Target: DinB family protein, from Cytophagales (the sequence may be one domain of it): MNKKLQKRFDRLELDQQKLLQKLSTLSEKQLNASPPGKWPISYIAAHLITSERLSLLYMKKKSQGISGLRNSGMVEEIKIALLKLSQRFPFKFKAPSYLVEHTPTSEPLTDLSQRWNAERGKLRKFLEEVKDEDLYKLVYKHPVAGRLNVLQALDFMIEHFHHHLPQINRLL
Starting binder, a 68-residue minibinder: MNLDFTNPRYRRLYAAIVRRVVARRLGERISEQEALDFLRHILAMGDKYPGIQDFEAWRAERRAAAAQ

Predicted starting complex, target first:
């Protein structure tokens, strides 16, 4: 795996393991408790898993024609930097409807953990197959930031995870 | 992407990002206003524009208009 991809993947894995360890101390009732107008912890975790799955499926499909793809440039660098900023401030972004429609509701932690590990196995395999010459190919599309390369897609996954940590922490 | 351009602190942050990227990629310094104007152009065009060629083309058109 390219070193820049490995660094980002290792960060994703570390963050996931820390979260799963913390959630393993909670009862099923605590994981599924739903305050008025808020997601339960189990749904937040399922949302993160589903976002990663759909992102990977998009990148795998787009990569089938990778030699014909354009490389990322200055505009994409600006857009991802602004997206990262917005994840840390009260800018209003809503989850796309297709992500909400594909996110399972109320599942046991063991099922969540197994699904997440399976998706991370698929992500690892995909990243191992990315050639160094293709690192900057626009293989991803974010509904707000637009087209991104694989490094920027992983950076978004990291920021998205950290965007949702306060929601989880408030429910612990 | 809907950015809040009414807040002066946020405008400076947005401009700083654009100015930093332009300086790094082109070795050029641009004003805060030019950075904000380019950002507005990017957002209006959505994901249709390719990277650095969009900035250079936009700047050339802007300079040509100012020379008239």

Every structure and every effect described here is computed, with the effects judged from the predicted binding interface; nothing has been measured.

## Round 1: Lys48Asp/Phe55Ala

What happens when loop residue Lys48 becomes Asp and Phe55, in the binder's third helix, becomes Ala?

Prediction: The pair ranks better than the starting design, and both swaps are carried forward. Position 48 has no steady target contact before or after. Phe55 packs against the target's Met74, and Ala55 gives that up. Nearby, the binder's Ile52 gains a backbone-to-backbone hydrogen bond with Met74. Perhaps losing the bulky ring lets the loop settle closer, but the two swaps can't be separated.

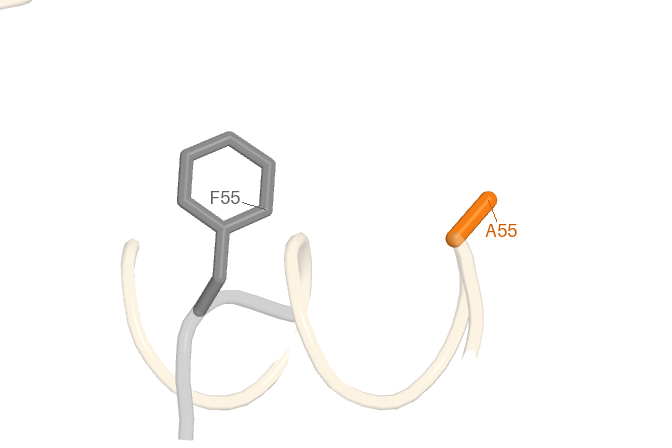
Close-up of Phe55Ala, with the old side chain gray, the new one orange and the target's residues blue, though none is close enough to be drawn; the old binder is laid onto the new pose. Only one of the repeated predictions is pictured each time, with dashes for its possible hydrogen bonds; the text goes by what most predictions agree on, which may be fewer bonds.

## Round 2: Tyr49Leu

Does the loop need the aromatic, polar Tyr49, or will Leu do?

Prediction: Affinity is expected to stay about the same, so the working design keeps Tyr49. The Tyr packs against the target's Val75, Glu76 and Lys79 and hydrogen-bonds to Glu76. Leu49 keeps only the Val75 contact. The lost contacts seem to carry little weight, perhaps because this side chain isn't central to the interface.

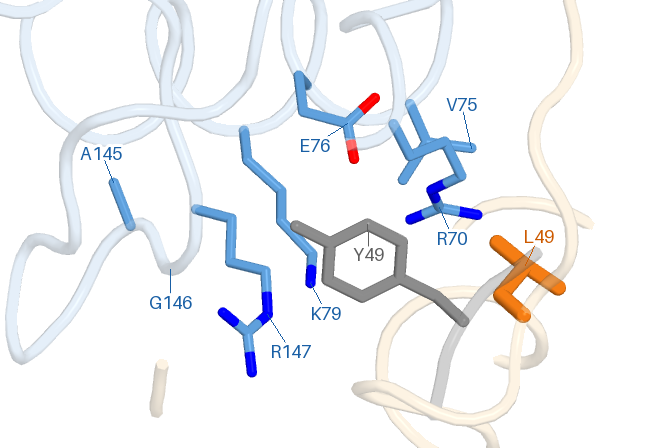
Close-up of Tyr49Leu, with target residues Val75, Glu76 and Lys79 among those drawn.

## Round 3: Ile17Trp

Can Ile17, in the first helix, give way to the much larger Trp?

Prediction: The modelled interaction gets far weaker, and the swap is dropped. Ile17 packs against the target's Ala81, Leu82 and Leu85. With Trp17, the model no longer settles on a reliable placement, so there are no new contacts to read. The likely reason is size: a bulky double ring may not fit where Ile does.

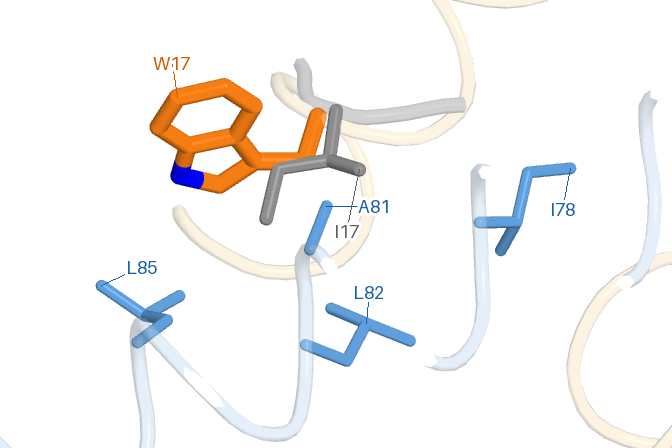
Close-up of Ile17Trp, with target residues Ile78, Ala81, Leu82 and Leu85.

## Round 4: Leu39Gln/Asp47Thr

What if Leu39, in the second helix, becomes Gln while loop residue Asp47 becomes Thr?

Prediction: This version ranks far worse, and the working design is unchanged. Gln39 still touches the target's Leu82, as Leu39 does. Asp47 forms a salt bridge with the target's Lys141, and its backbone hydrogen-bonds to Arg147; Thr47 merely packs against Gly146. The binder's Asp48 picks up salt bridges to Lys141 and Arg147, yet that doesn't rescue the design. Thr has no charge to offer Lys141, which may contribute, but the polar Gln39 could matter too.

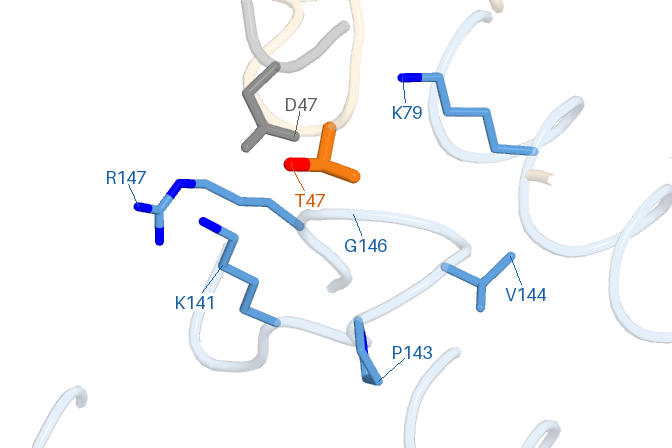
Close-up of Asp47Thr, with target residues Lys79, Lys141, Gly146 and Arg147 among those drawn.

## Round 5: Ile42Gln/Asp47Gln

How does the binder fare with Gln at both Ile42, in the second helix, and Asp47, in the loop?

Prediction: Predicted affinity decreases sharply, and neither swap is kept. Ile42 packs against the target's Val75; Gln42 touches Met74 instead. Gln47 loses the salt bridge to the target's Lys141, leaving a backbone hydrogen bond to Arg70. The whole binder also shifts, and Leu3 loses its contact with Leu82. Trading a greasy side chain and a charged one for neutral polar ones plausibly hurts, though the shares are unknown.

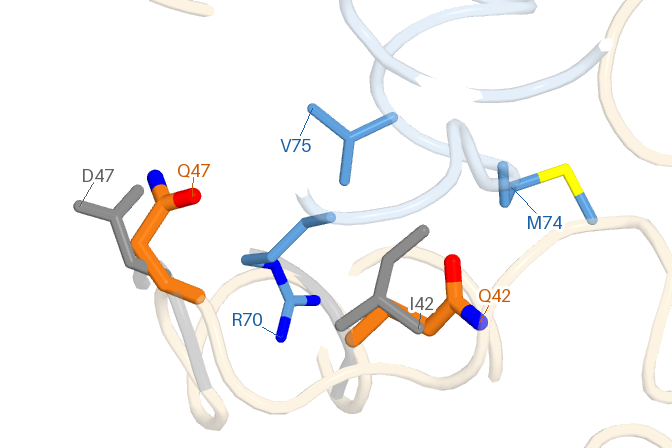
Close-up of Ile42Gln/Asp47Gln, with target residues Arg70, Met74 and Val75 and the old binder laid onto the new pose.

## Round 6: Ile17Thr/Leu26Lys

Would the first helix accept Thr at Ile17 together with Lys at Leu26?

Prediction: The combination is expected to reduce affinity, so both original residues stay. Thr17 still packs against the target's Ala81 and Leu82 but loses Leu85. Lys26 continues to touch Met74, as Leu26 does. Thr is smaller and more polar than Ile, which may suit this greasy patch less well, but Lys26 may share the blame.

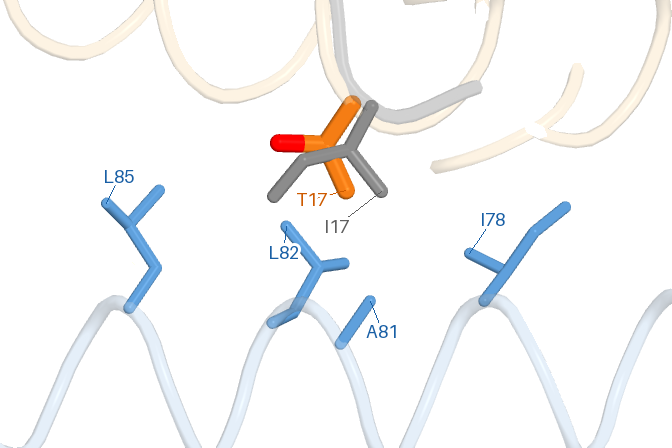
Close-up of Ile17Thr, with target residues Ile78, Ala81, Leu82 and Leu85.

## Round 7: Leu39Trp/Ile52Ala

What does enlarging Leu39, in the second helix, do when loop residue Ile52 shrinks to Ala?

Prediction: The result ranks far worse, and the working design stands. Trp39 actually widens its reach, packing against the target's Ile78, Lys79 and Leu82. Ala52, however, loses Ile52's packing on Met74 and Val75 and its backbone hydrogen bond with Met74, touching only Gly73. Ala's small side chain may leave that spot underfilled, while Trp39 may be too bulky despite its added contacts; this round can't tell them apart.

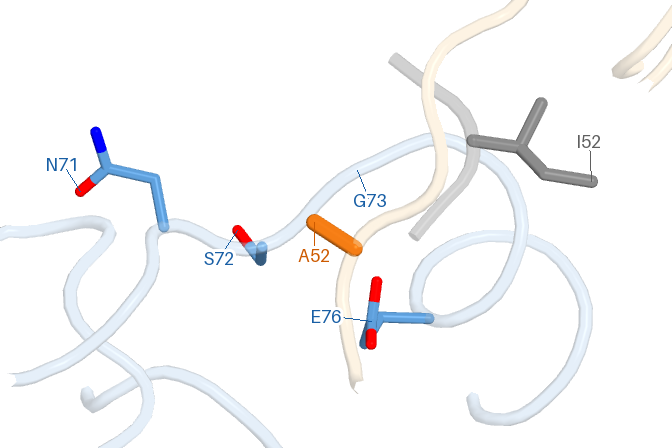
Close-up of Ile52Ala, with target residues Asn71, Ser72, Gly73 and Glu76 and the old binder laid onto the new pose.

## Round 8: Phe38Lys/Pro50Leu

Can Phe38, in the second helix, turn into Lys while loop residue Pro50 turns into Leu?

Prediction: The modelled interaction gets weaker, and the two swaps go no further. Phe38 packs against the target's Met74, whereas Lys38 has no steady contact. Position 50 has only slight contact with the target either way. Ile52 also loses its backbone bond with Met74. A charged Lys is a poor match for greasy Met74, a likely but unproven part of the drop.

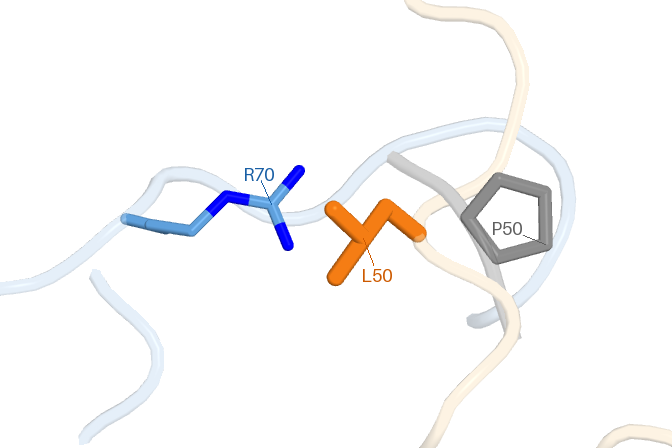
Close-up of Pro50Leu, with target residue Arg70.

## Round 9: Met1Arg/Arg25Lys

What follows from placing Arg at Met1, in the opening loop, and Lys at Arg25, in the first helix?

Prediction: The double swap ranks worse, so Met1 and Arg25 remain. Met1 packs against the target's Lys79, Leu82, Leu83 and Val144; Arg1 has only a faint contact with Val144. Lys25 keeps the salt bridge to Glu77 but loses the packing on Gly73 and Met74. A positive charge at position 1 suits neither the greasy residues nor Lys79, which may explain part of the loss.

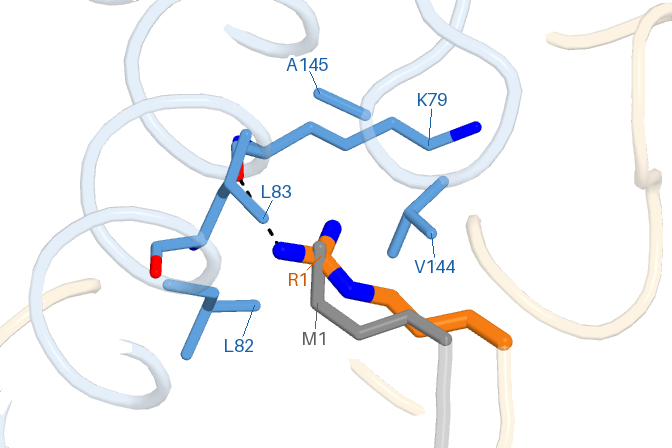
Close-up of Met1Arg, with target residues Lys79, Leu82, Leu83, Val144 and Ala145.

## Round 10: Leu3Lys

Is a charged Lys acceptable at Leu3, in the opening loop?

Prediction: No gain here: predicted affinity decreases, and Leu3 is retained. It packs against the target's Leu82, while Lys3 finds no steady partner. The binder's Phe5 moves onto Leu82, but Met1 loses its contacts with both Leu82 and Lys79. The greasy Leu plausibly suits Leu82 better than a charged side chain does.

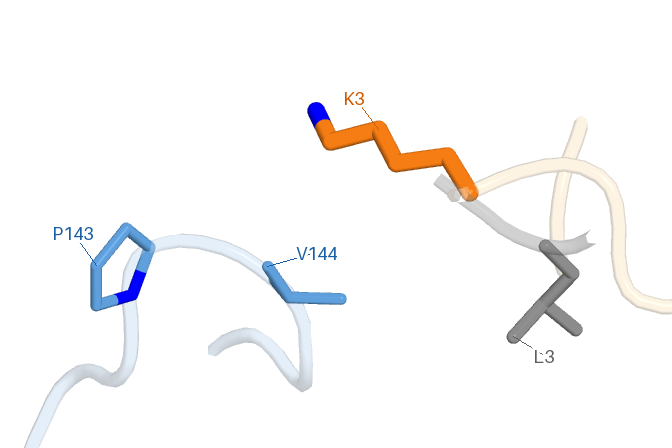
Close-up of Leu3Lys, with target residues Pro143 and Val144 and the old binder laid onto the new pose.

## Round 11: Met1Trp

If Arg at Met1 comes with a second swap in round 9, what does Trp do there alone?

Prediction: Trp1 is expected to reduce affinity, and Met1 stays. On paper the swap looks reasonable: Trp1 packs against the target's Lys79, Leu82, Val144 and Ala145, and its side chain hydrogen-bonds to the backbone of Val144. It loses Leu83, and elsewhere the binder's Gln53 loses a hydrogen bond to the backbone of Asn71. These contacts don't clearly account for the drop.

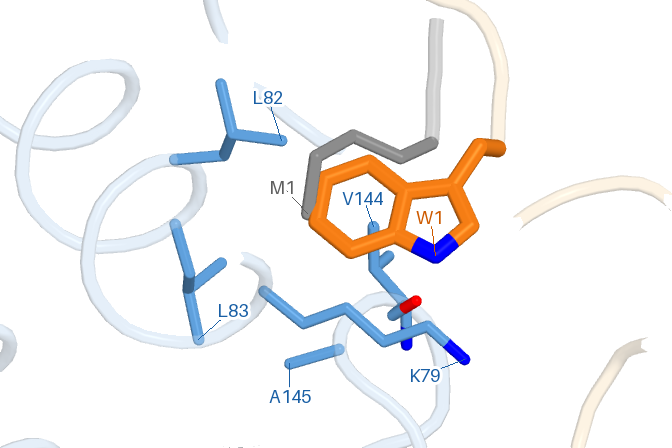
Close-up of Met1Trp, with target residues Lys79, Leu82, Leu83, Val144 and Ala145.

## Round 12: Pro50Glu/Gln53Ala

What changes when two loop residues, Pro50 and Gln53, become Glu and Ala?

Prediction: The design ranks worse, and neither swap is adopted. The backbone at Glu50 gains a hydrogen bond to the target's Arg70. Against that, Ala53 can't replace the hydrogen bonds that Gln53's side chain makes to the backbone of Asn71 and Ser72, and Ile52 loses its contacts with Met74 and Val75. Losing Gln53's polar group may matter, but the pair leaves this open.

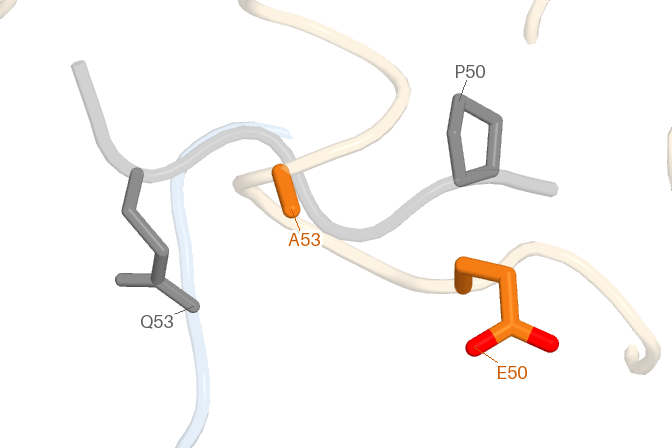
Close-up of Pro50Glu/Gln53Ala, with no target residue close enough to be drawn and the old binder laid onto the new pose.

## Round 13: Ile17Leu/Gly51Gln

Does Leu suit position 17, in the first helix, when loop residue Gly51 also becomes Gln?

Prediction: There is no real change in expected affinity, so the working design stays as it is. Leu17 packs against the target's Ile78, Ala81 and Leu82, giving up Leu85. Gln51 packs against Arg70, which Gly51 hardly meets. Leu is as greasy as Ile and similar in size, which may be why position 17 tolerates it.

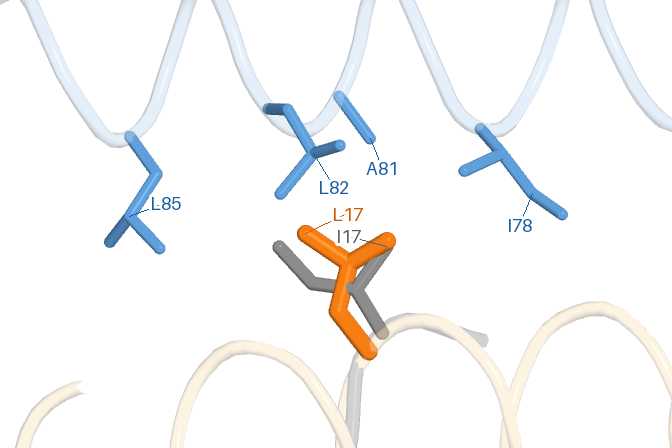
Close-up of Ile17Leu, with target residues Ile78, Ala81, Leu82 and Leu85.

## Round 14: Arg24Gln

How much depends on the positive charge of Arg24, in the first helix?

Prediction: Predicted affinity decreases with Gln, and Arg24 is kept. Arg24 forms a salt bridge with the target's Glu77; neutral Gln24 has no steady contact. Ile52 also loses its contacts with Met74. The missing charge is the likeliest reason.

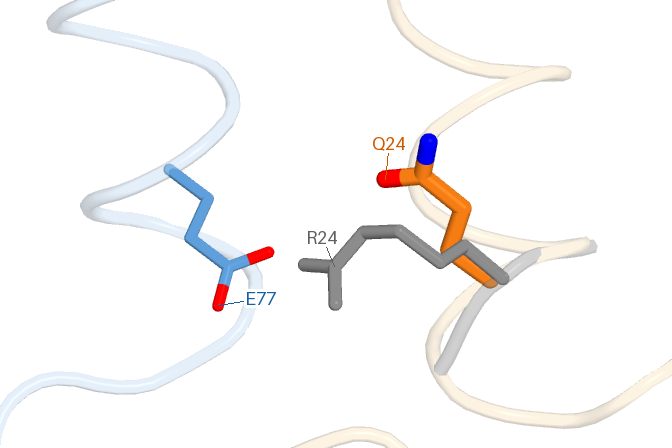
Close-up of Arg24Gln, with target residue Glu77.

## Round 15: Glu61Tyr

Can a swap at Glu61, in the third helix and away from the target, make any difference?

Prediction: The modelled interaction gets stronger, and Tyr61 joins the working design. Neither Glu61 nor Tyr61 has a steady target contact, so any benefit is indirect. The binder's Asp47 moves its salt bridge from the target's Lys141 to Lys79, Ile42 gains packing on Lys79, and Pro50 packs against Arg147. Why Tyr61 would cause this isn't clear from the contacts.

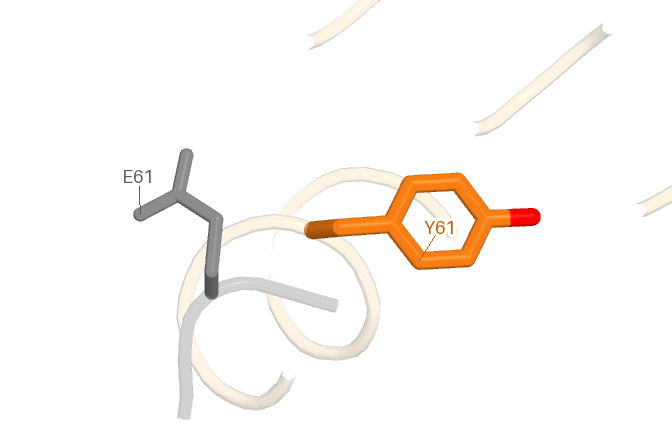
Close-up of Glu61Tyr, with no target residue close enough to be drawn and the old binder laid onto the new pose.

## Round 16: Met1Leu

Is Leu, another greasy residue, a fair substitute for Met1?

Prediction: Leu1 ranks far worse, and Met1 remains. Leu1 still packs against the target's Leu82, Leu83 and Val144 but loses Lys79. Asp47 returns to Lys141, and Pro50 leaves Arg147. Leu's shorter side chain may explain the lost reach to Lys79, though hardly the full size of the drop.

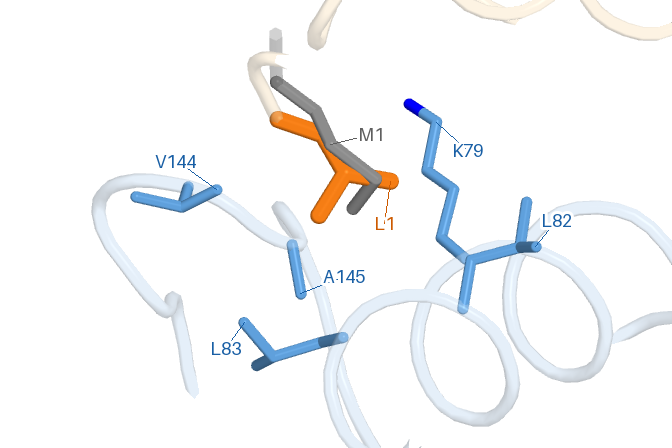
Close-up of Met1Leu, with target residues Lys79, Leu82, Leu83, Val144 and Ala145.

## Round 17: Arg24Lys/Phe38Ala

What if Arg24, in the first helix, keeps its charge as Lys while Phe38, in the second, is cut back to Ala?

Prediction: The pair is expected to reduce affinity greatly, and both swaps are dropped. Lys24 preserves the salt bridge to the target's Glu77. Ala38 loses Phe38's packing on Met74, and Ile42 loses Ile78 and Lys79. The smaller side chain at 38 is a plausible culprit, but Lys24 isn't cleared.

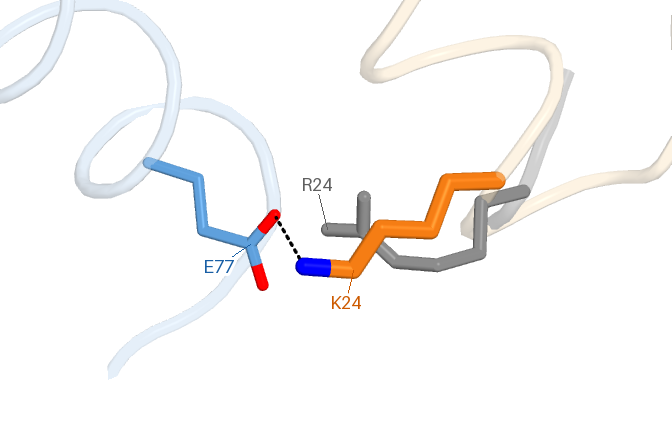
Close-up of Arg24Lys, with target residue Glu77.

## Round 18: Ala57Ser

Does one small polar group matter at Ala57, in the third helix?

Prediction: Ser57 ranks worse, and Ala57 stays. Ala57 has only light contact with the target's Met74 and Val75, and Ser57 has no steady contact. Asp47 also swings from Lys79 back to Lys141, and Pro50 leaves Arg147. Ser's polarity may fit poorly beside greasy residues.

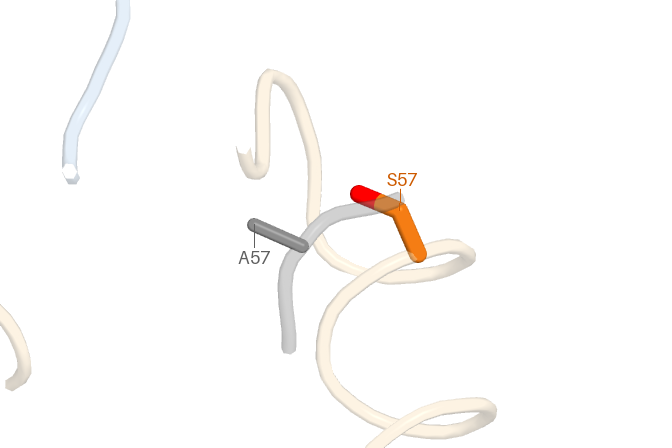
Close-up of Ala57Ser, with no target residue close enough to be drawn and the old binder laid onto the new pose.

## The final design

Which version comes out on top? The overall best carries Lys48Asp, Phe55Ala and Glu61Tyr, and ranks far better than the start.

Final binder: MNLDFTNPRYRRLYAAIVRRVVARRLGERISEQEALDFLRHILAMGDDYPGIQDAEAWRAYRRAAAAQ

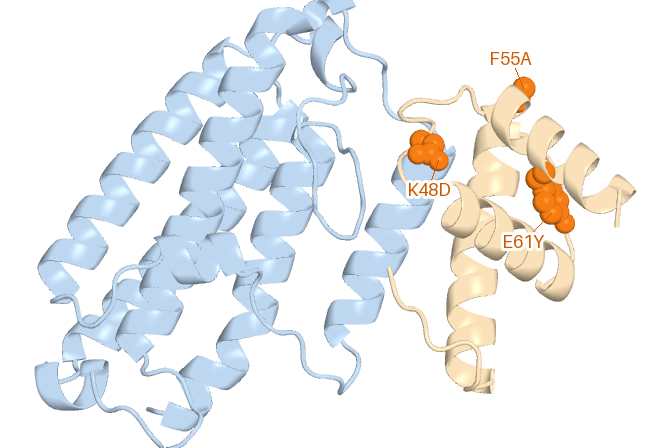
The whole final complex, with the target pale blue, the binder pale orange and the side chains that differ from the start shown as orange spheres.

## What does this target want from a binder?

The predictions favor a greasy face on the binder set against the target's Met74, Ile78, Ala81, Leu82 and Leu85. At position 17 they favor a mid-sized greasy residue: Ile or Leu, not Trp, with Thr doubtful because it was paired. Leu3 should stay greasy. Met1 does best as Met, since Arg, Trp and Leu all rank lower, although Arg came with a second swap. Leu39, Ile42, Phe38 and Ile52 also look worth keeping, but every test of them was paired.

Charge matters at the edges. Arg24 should stay positive to meet the target's Glu77; whether Lys serves as well is unresolved. Asp47 can pair with Lys141 or Lys79, and both neutral replacements accompany large drops, again in pairs. Gln53's hydrogen bonds are probably worth keeping, with the same caution.

Some positions are more forgiving. Tyr49 can become Leu at little predicted cost. In the third helix, Ala57 is better left small and nonpolar, while Tyr61 helps without touching the target. Asp48 and Ala55 help as a pair, with no way to divide the credit. Best avoided are bulk at position 17, charge at position 3, and the assumption that more contacts mean a better design: Trp1 has plenty and still ranks worse.